Mutations in a minibinder against a SpoIIAA-like protein

The site on this SpoIIAA-like protein from Boseongicola posed a problem of covering a broad, largely nonpolar surface. Its helices and loops presented aromatic and aliphatic side chains, with a few charged and polar groups among them, and a 68-residue helical binder had to accommodate both kinds. All structures and binding effects described here were model predictions, and experiments might show otherwise.

Target sequence: MFTLDCDAGGFVRLNIGGKIDEAEMKAGLEEFLKIVQAADKTDFLYTIKDFEFPALQAIAVEFGYLPRLFASLPKIGKVAVVADQVWLRKAADIEGMLIPGLTIETFPPDAEDDAKAWLTGTA

Starting binder sequence: SISDEEFLEAFAELLENNPGFFFEFGRRVRELGISEDEILEIVEEALEENGEADKAEVFRELLRRLLQ

Structure prediction before any mutation:
């Protein structure tokens, strides 16, 4: 699953889970880019549950999007990552250290309210 | 489906088409003191939790190319 919803709190919820195939990867990344380009700055809440490692062909689809994704970084605001798996939170923390200008915070699965509070400016 | 070799070739094309970006990415990793072993451990943990441990060598090679 790779779907996006606009939240009433003014951020975009990005729902990630299960085993993402080629078609889902393409559709999700195209929708992400559409939403990011439509505003000056967009905050995201990533909710990741039961994520399964994707097939190599789905990952290879993402390779084709990376240049456009990196070009969009100035339009990406705060990114809160709520993930049930420890390795995902570790990976997101490293990503935030490696990409200048990217503001990421990670949260365990029972801390979604803390993630929303962080996104909406109480931090 | 895609073979391991085809996957690594797709990654090689990404690197070839974006050399300055990935050079700076590798430099940033070294500057921050993030070890290749730390990244490999996360990747191997992910693969093991998902029953994909047989792909560890593919991702070790991908990471080696990314961080050279």
């Amino acid at each position: 699953m790779f779907t996006l919803d606009c939240d009433a709190g003014g951020f975009v919820r990005l729902n990630i889970g299960g085993k993402i195939d080629e078609a889902e990867m393409k559709a999700g990344l195209e929708e992400f880019l559409k939403i990011v380009q439509a505003a000056d700055k967009t905050d995201f809440l990533y909710t990741i549950k039961d994520f399964e490692f994707p097939a190599l062909q789905a990952i290879a689809v993402e390779f084709g999007y990376l240049p456009r994704l990196f070009a969009s970084l100035p339009k990406i605001g705060k990114v809160a990552v709520v993930a049930d798996q420890v390795w995902l939170r570790k990976a997101a923390d490293i990503e935030g250290m490696l990409i200048p200008g990217l503001t990421i915070e990670t949260f365990p699965p029972d801390a979604e309210d803390d993630a929303k509070a962080w996104l909406t400016g109480t931090a | 489906s895609i073979s391991d070799e085809e996957f690594l070739e797709a990654f090689a094309e990404l690197l070839e088409n974006n050399p300055g970006f990935f050079f700076e990415f590798g430099r940033r990793v070294r500057e921050l003191g993030i070890s290749e072993d730390e990244i490999l451990e996360i990747v191997e943990e992910a693969l093991e939790e998902n029953g994909e441990a047989d792909k560890a060598e593919v991702f070790r090679e991908l990471l080696r190319r990314l961080l050279q």

Each step introduced a mutation into the working design, the best binder up to that point, and was compared with it.

Step 1. I42L left predicted binding essentially unchanged. In binder helix 3, isoleucine had rested on target K90 and I94. Leucine, which branches farther from the backbone, met target W87, K90 and A91 instead, while binder E45 stopped packing on W87. The exchange appeared to be an even one, and I42 stayed.

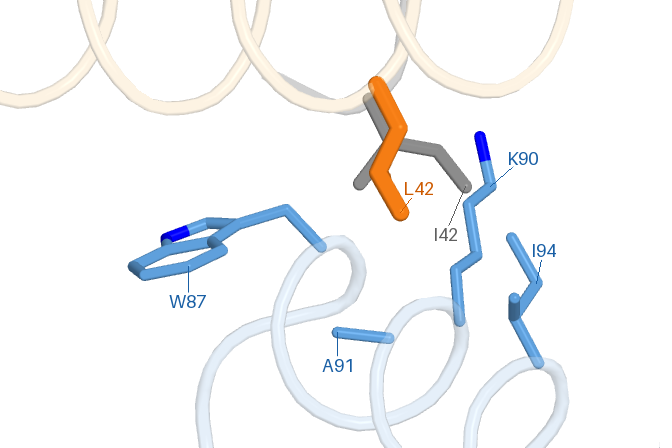
Binder mutation I42L beside target W87, K90, A91 and I94, with the old side chain gray, the new one orange and target residues blue. In every panel, a dashed line is a polar contact in that particular model; some don't hold up in repeat predictions, and the text doesn't count them.

Step 2. With F59L, the modelled interaction got weaker. The phenylalanine in binder helix 4 had lain against target F53, L56 and I59. The mutant could not be placed reliably, so its contacts were unknown, but leucine may have been too small to span that nonpolar patch. F59 was retained.

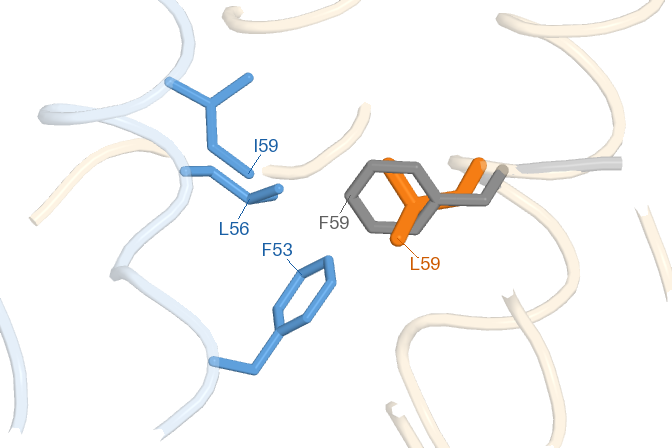
Binder mutation F59L with target F53, L56 and I59.

Step 3. F21M greatly improved predicted binding. Phenylalanine at this helix 2 position had touched only target F70, whereas methionine also reached L66 and P67. Binder F22 gained a contact with F70 as well, and binder F7 with target A60. A flexible nonpolar chain probably followed this surface better than a rigid ring. The mutation entered the working design.

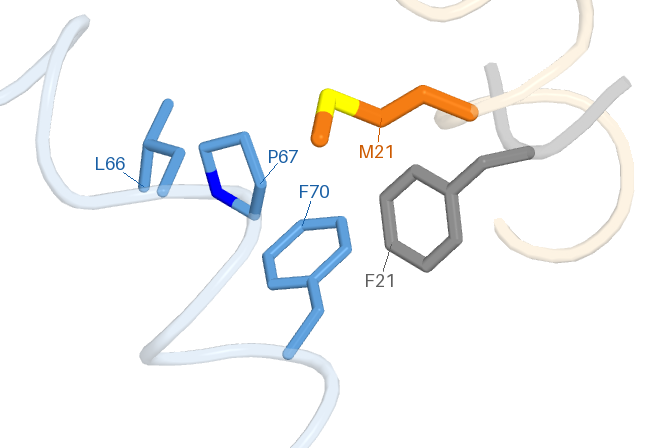
Binder mutation F21M with target L66, P67 and F70.

Step 4. After K55L, the modelled interface deteriorated sharply. The lysine in binder helix 4 had packed against target L56, presumably through its hydrocarbon stem. Leucine might have seemed a natural partner for that residue, but it yielded no dependable binding geometry. Whether reach, shape or charge mattered was unresolved, and K55 was kept.

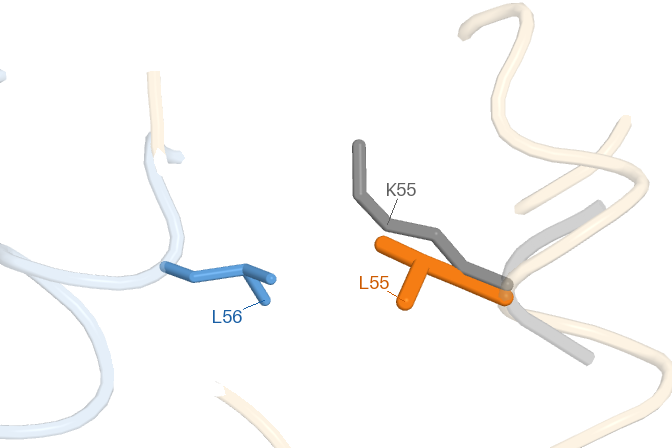
Binder mutation K55L with target L56.

Step 5. L32H made little difference to predicted binding. Histidine lay against target M97 from binder helix 2 just as leucine had, although binder F7 lost touch with target A60. The position seemed to tolerate a more polar side chain, but the working design kept L32.

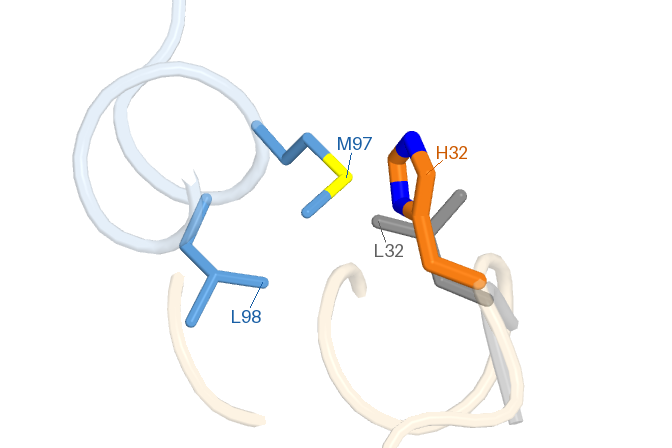
Binder mutation L32H near target M97 and L98.

Step 6. The modelled interaction got stronger with A46G. Alanine in binder helix 3 had packed against target F53 and W87. Glycine only grazed them, and binder E49 lost a hydrogen bond to W87, so the contacts did not account for the gain. Removing the methyl group possibly relieved crowding against the aromatic rings. G46 was carried forward.

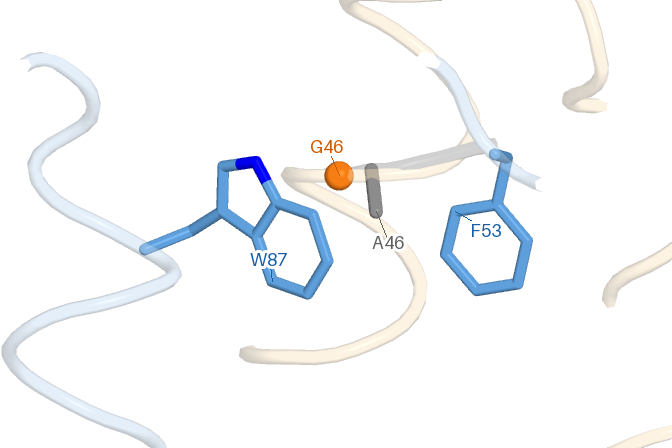
Binder mutation A46G with target F53 and W87.

Step 7. A56L improved the modelled interface. Neither alanine nor leucine at this position in binder helix 4 made lasting contact with the target. Elsewhere, binder I34 gained packing on target L98 and binder E49 a hydrogen bond to target Q85, while binder F7 lost its contact with target A60. The effect was presumably indirect, perhaps through packing among the binder's own helices. The mutation was adopted.

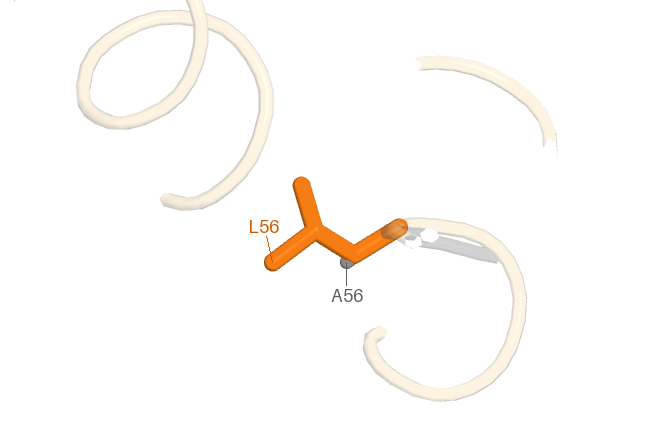
Binder mutation A56L, with no target residue close enough to be drawn.

Step 8. Predicted binding was effectively unchanged by E13R. The mutation reversed a charge in binder helix 1, but neither side chain engaged the target steadily, which probably explained the indifference. E13 remained.

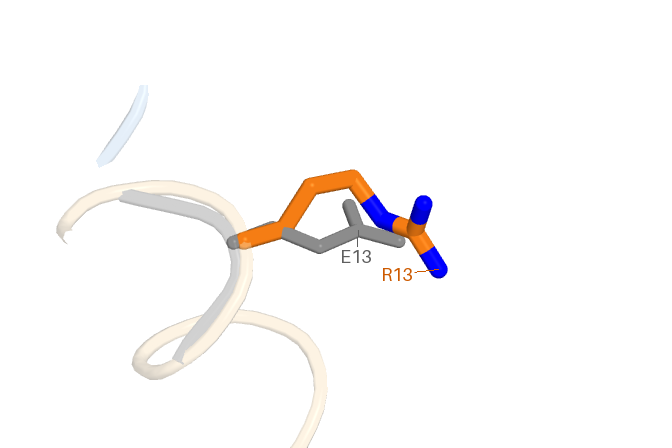
Binder mutation E13R, with no target residue near enough to be shown.

Step 9. I2M left the modelled interaction about as strong as before. In the binder's N-terminal loop, methionine preserved isoleucine's contacts with target L56 and Q57 and extended to A60. The extra reach brought no evident benefit, and the mutation was not kept.

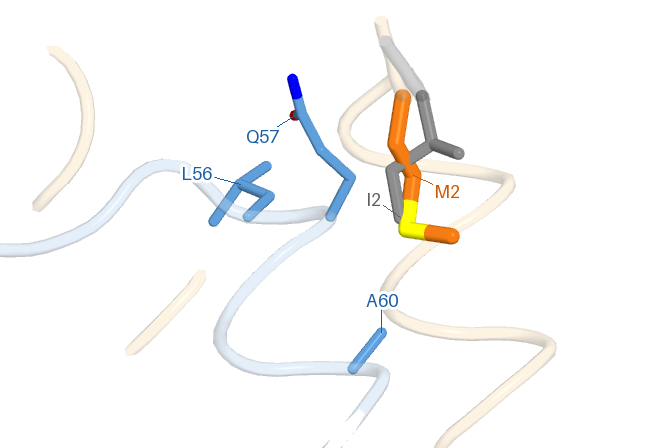
Binder mutation I2M with target L56, Q57 and A60.

Step 10. With E57P, the modelled interface held steady. Neither residue made persistent contact with the target from this position in binder helix 4. Proline often disrupts helices but is more easily accommodated near their beginnings, which may have applied here. The working design retained E57.

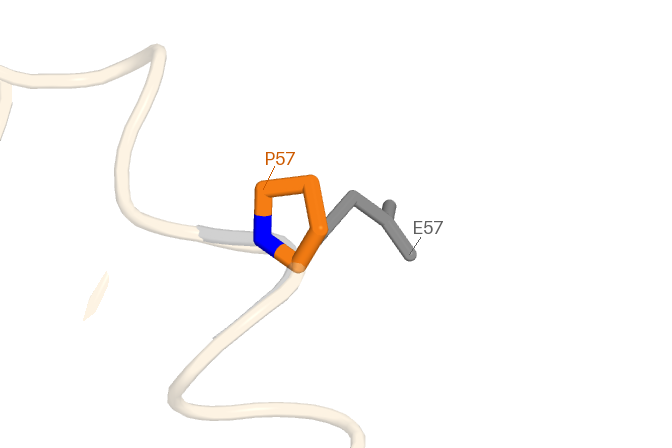
Binder mutation E57P, with no target residue within drawing distance.

Step 11. I42V had no appreciable effect on predicted binding. In the working design, binder I42 by then contacted target W87, K90, A91 and I94. The shorter valine lost I94 and held the rest. Together with step 1, this suggested that several aliphatic shapes served and that the I94 contact was dispensable. I42 again stayed.

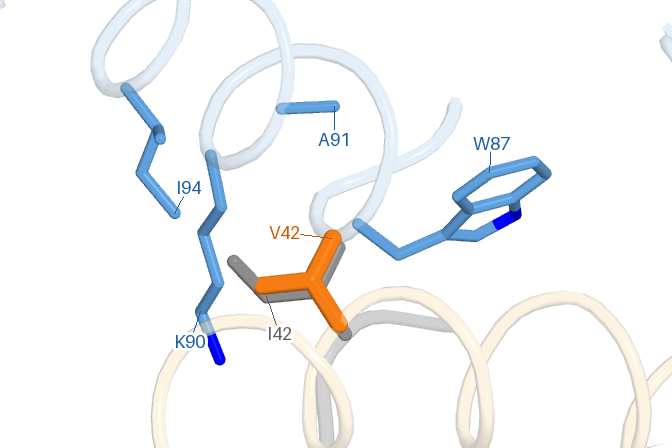
Binder mutation I42V with target W87, K90, A91 and I94.

Step 12. The modelled interaction was much the same after N50S. Like asparagine, serine in binder helix 3 hydrogen-bonded to the backbone of target F53, although its packing shifted from target E52 to F53. Binder F25 gained contacts with target F70 and I99, and binder I34 lost target L98. The preserved hydrogen bond may have made the small polar residues interchangeable. N50 was retained.

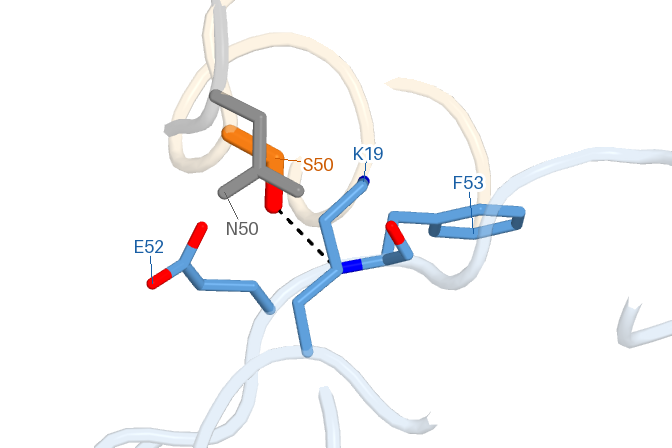
Binder mutation N50S near target K19, E52 and F53.

Step 13. F7L markedly reduced predicted binding. The phenylalanine in binder helix 1 had covered target L56, I59 and F63, and leucine kept the latter two but exchanged L56 for A60. Other binder residues also lost their partners: A10 left target F63, I34 left L98 and V43 left F53. These scattered losses suggested that the large ring helped seat the whole binder. The mutation was discarded.

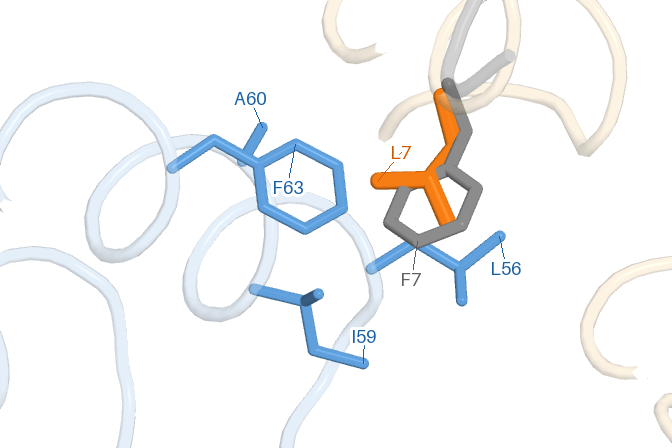
Binder mutation F7L with target L56, I59, A60 and F63.

Step 14. F11E made the modelled interaction much weaker. Glutamate in binder helix 1 still touched target F63, but it replaced an aromatic partner with a carboxylate, which is costly to withdraw from water. Binder A10 and F22 lost target F63 and F70, respectively. New contacts from binder F7 and L32 to target A60 and L98 evidently did not compensate, and F11 was kept.

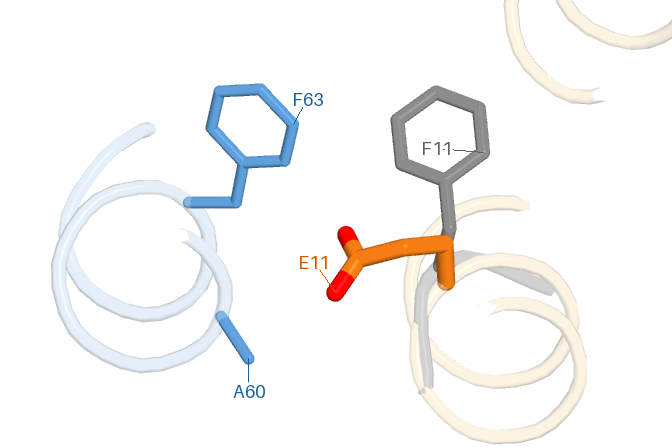
Binder mutation F11E near target A60 and F63.

Step 15. F25H left predicted binding at about the same level. Histidine in binder helix 2 maintained phenylalanine's packing on target L98 and added F70, while binder I34 lost L98. A smaller, more polar ring apparently sufficed here, but offered no advantage, so F25 remained.

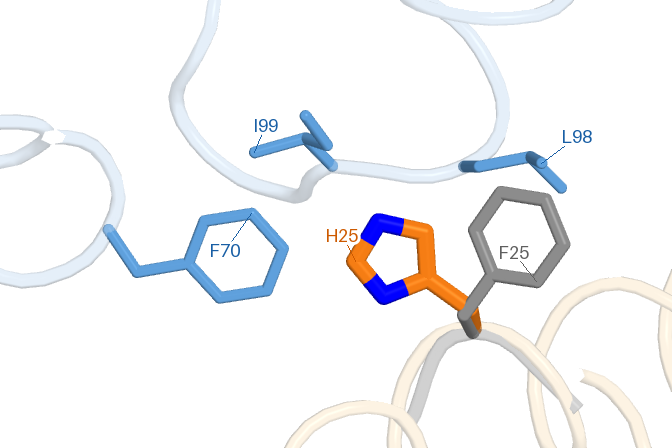
Binder mutation F25H near target F70, L98 and I99.

Step 16. The modelled interface deteriorated with F22V. Phenylalanine in binder helix 2 had packed on target F70, whereas valine had no stable partner, and neighbouring M21 lost target L66 and P67. Binder N18, L32 and I34 gained contacts with target P67, L98 and M97, respectively. The ring had probably both covered F70 and helped position the methionine. F22 was retained.

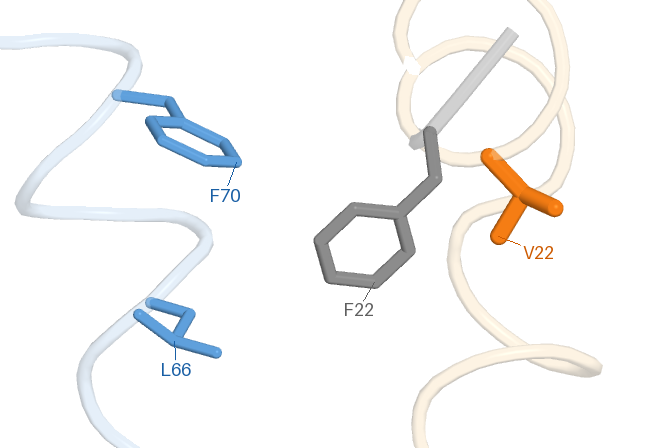
Binder mutation F22V near target L66 and F70.

Step 17. G46D severely reduced predicted binding. Glycine in binder helix 3 had only brushed target F53 and W87, and with aspartate no trustworthy arrangement of the complex emerged. Since glycine had also outperformed alanine, space there was probably scarce, and a charge beside the rings would have added a further cost. G46 stayed.

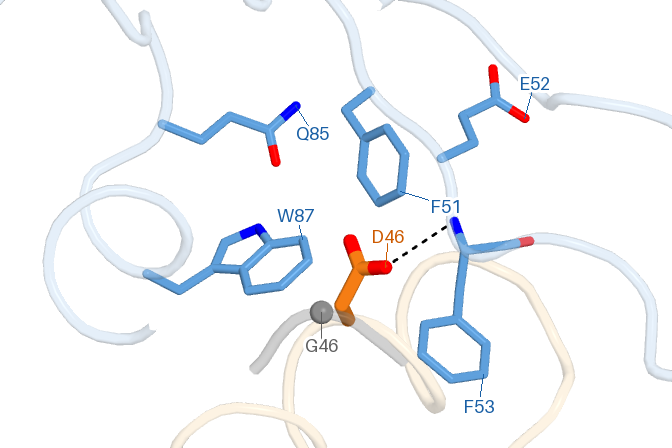
Binder mutation G46D near target E52, F53, Q85 and W87.

Step 18. With M21R, the modelled interaction got weaker. Arginine in binder helix 2 kept the contact with target F70 but gave up L66 and P67, reproducing the narrower footprint of the original phenylalanine. Flexibility alone therefore seemed insufficient, and the patch apparently suited a chain that was also nonpolar to its tip. M21 was kept.

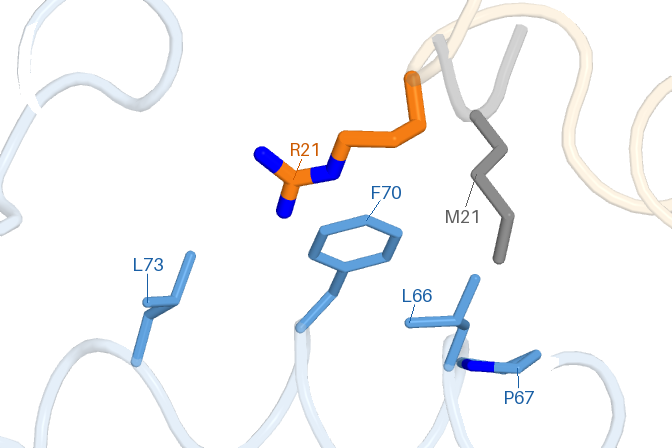
Binder mutation M21R near target L66, P67, F70 and L73.

The best design overall was F21M+A46G+A56L. Its predicted binding was greatly improved over that of the starting binder, and its interface was modelled with confidence.

Final binder sequence: SISDEEFLEAFAELLENNPGMFFEFGRRVRELGISEDEILEIVEEGLEENGEADKLEVFRELLRRLLQ

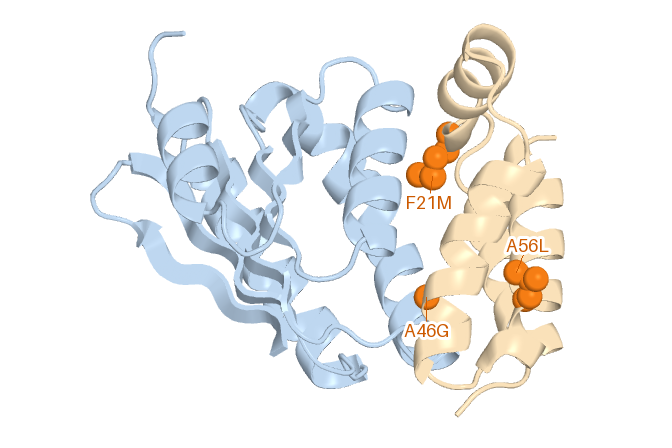
The final complex, with the target pale blue, the binder pale orange and side chains that differ from the start shown as orange spheres.

Taken together, the predictions favored broad nonpolar coverage of the target surface running from F53 through L56, I59 and F63 to F70. Binder positions 7, 11, 22 and 59 carried this coverage, each faring better with phenylalanine than with the smaller or charged replacement tried. Binder position 21 did best with flexible, uncharged methionine against target L66, P67 and F70. Glycine was preferred at binder position 46, facing target F53 and W87, as were lysine at 55 and, apparently indirectly, leucine at 56.

The modelled complex also held salt bridges from binder E45 to target K90 and from binder E52 to target K19, though neither binder residue was mutated. Binder positions 2, 13, 25, 32, 42, 50 and 57 tolerated the substitutions tried, without gain. The predictions argued against shrinking the rings at binder positions 7, 22 and 59, placing charge against the nonpolar surface at 11, 21 or 46, and exchanging K55 for leucine simply because its target partner was hydrophobic.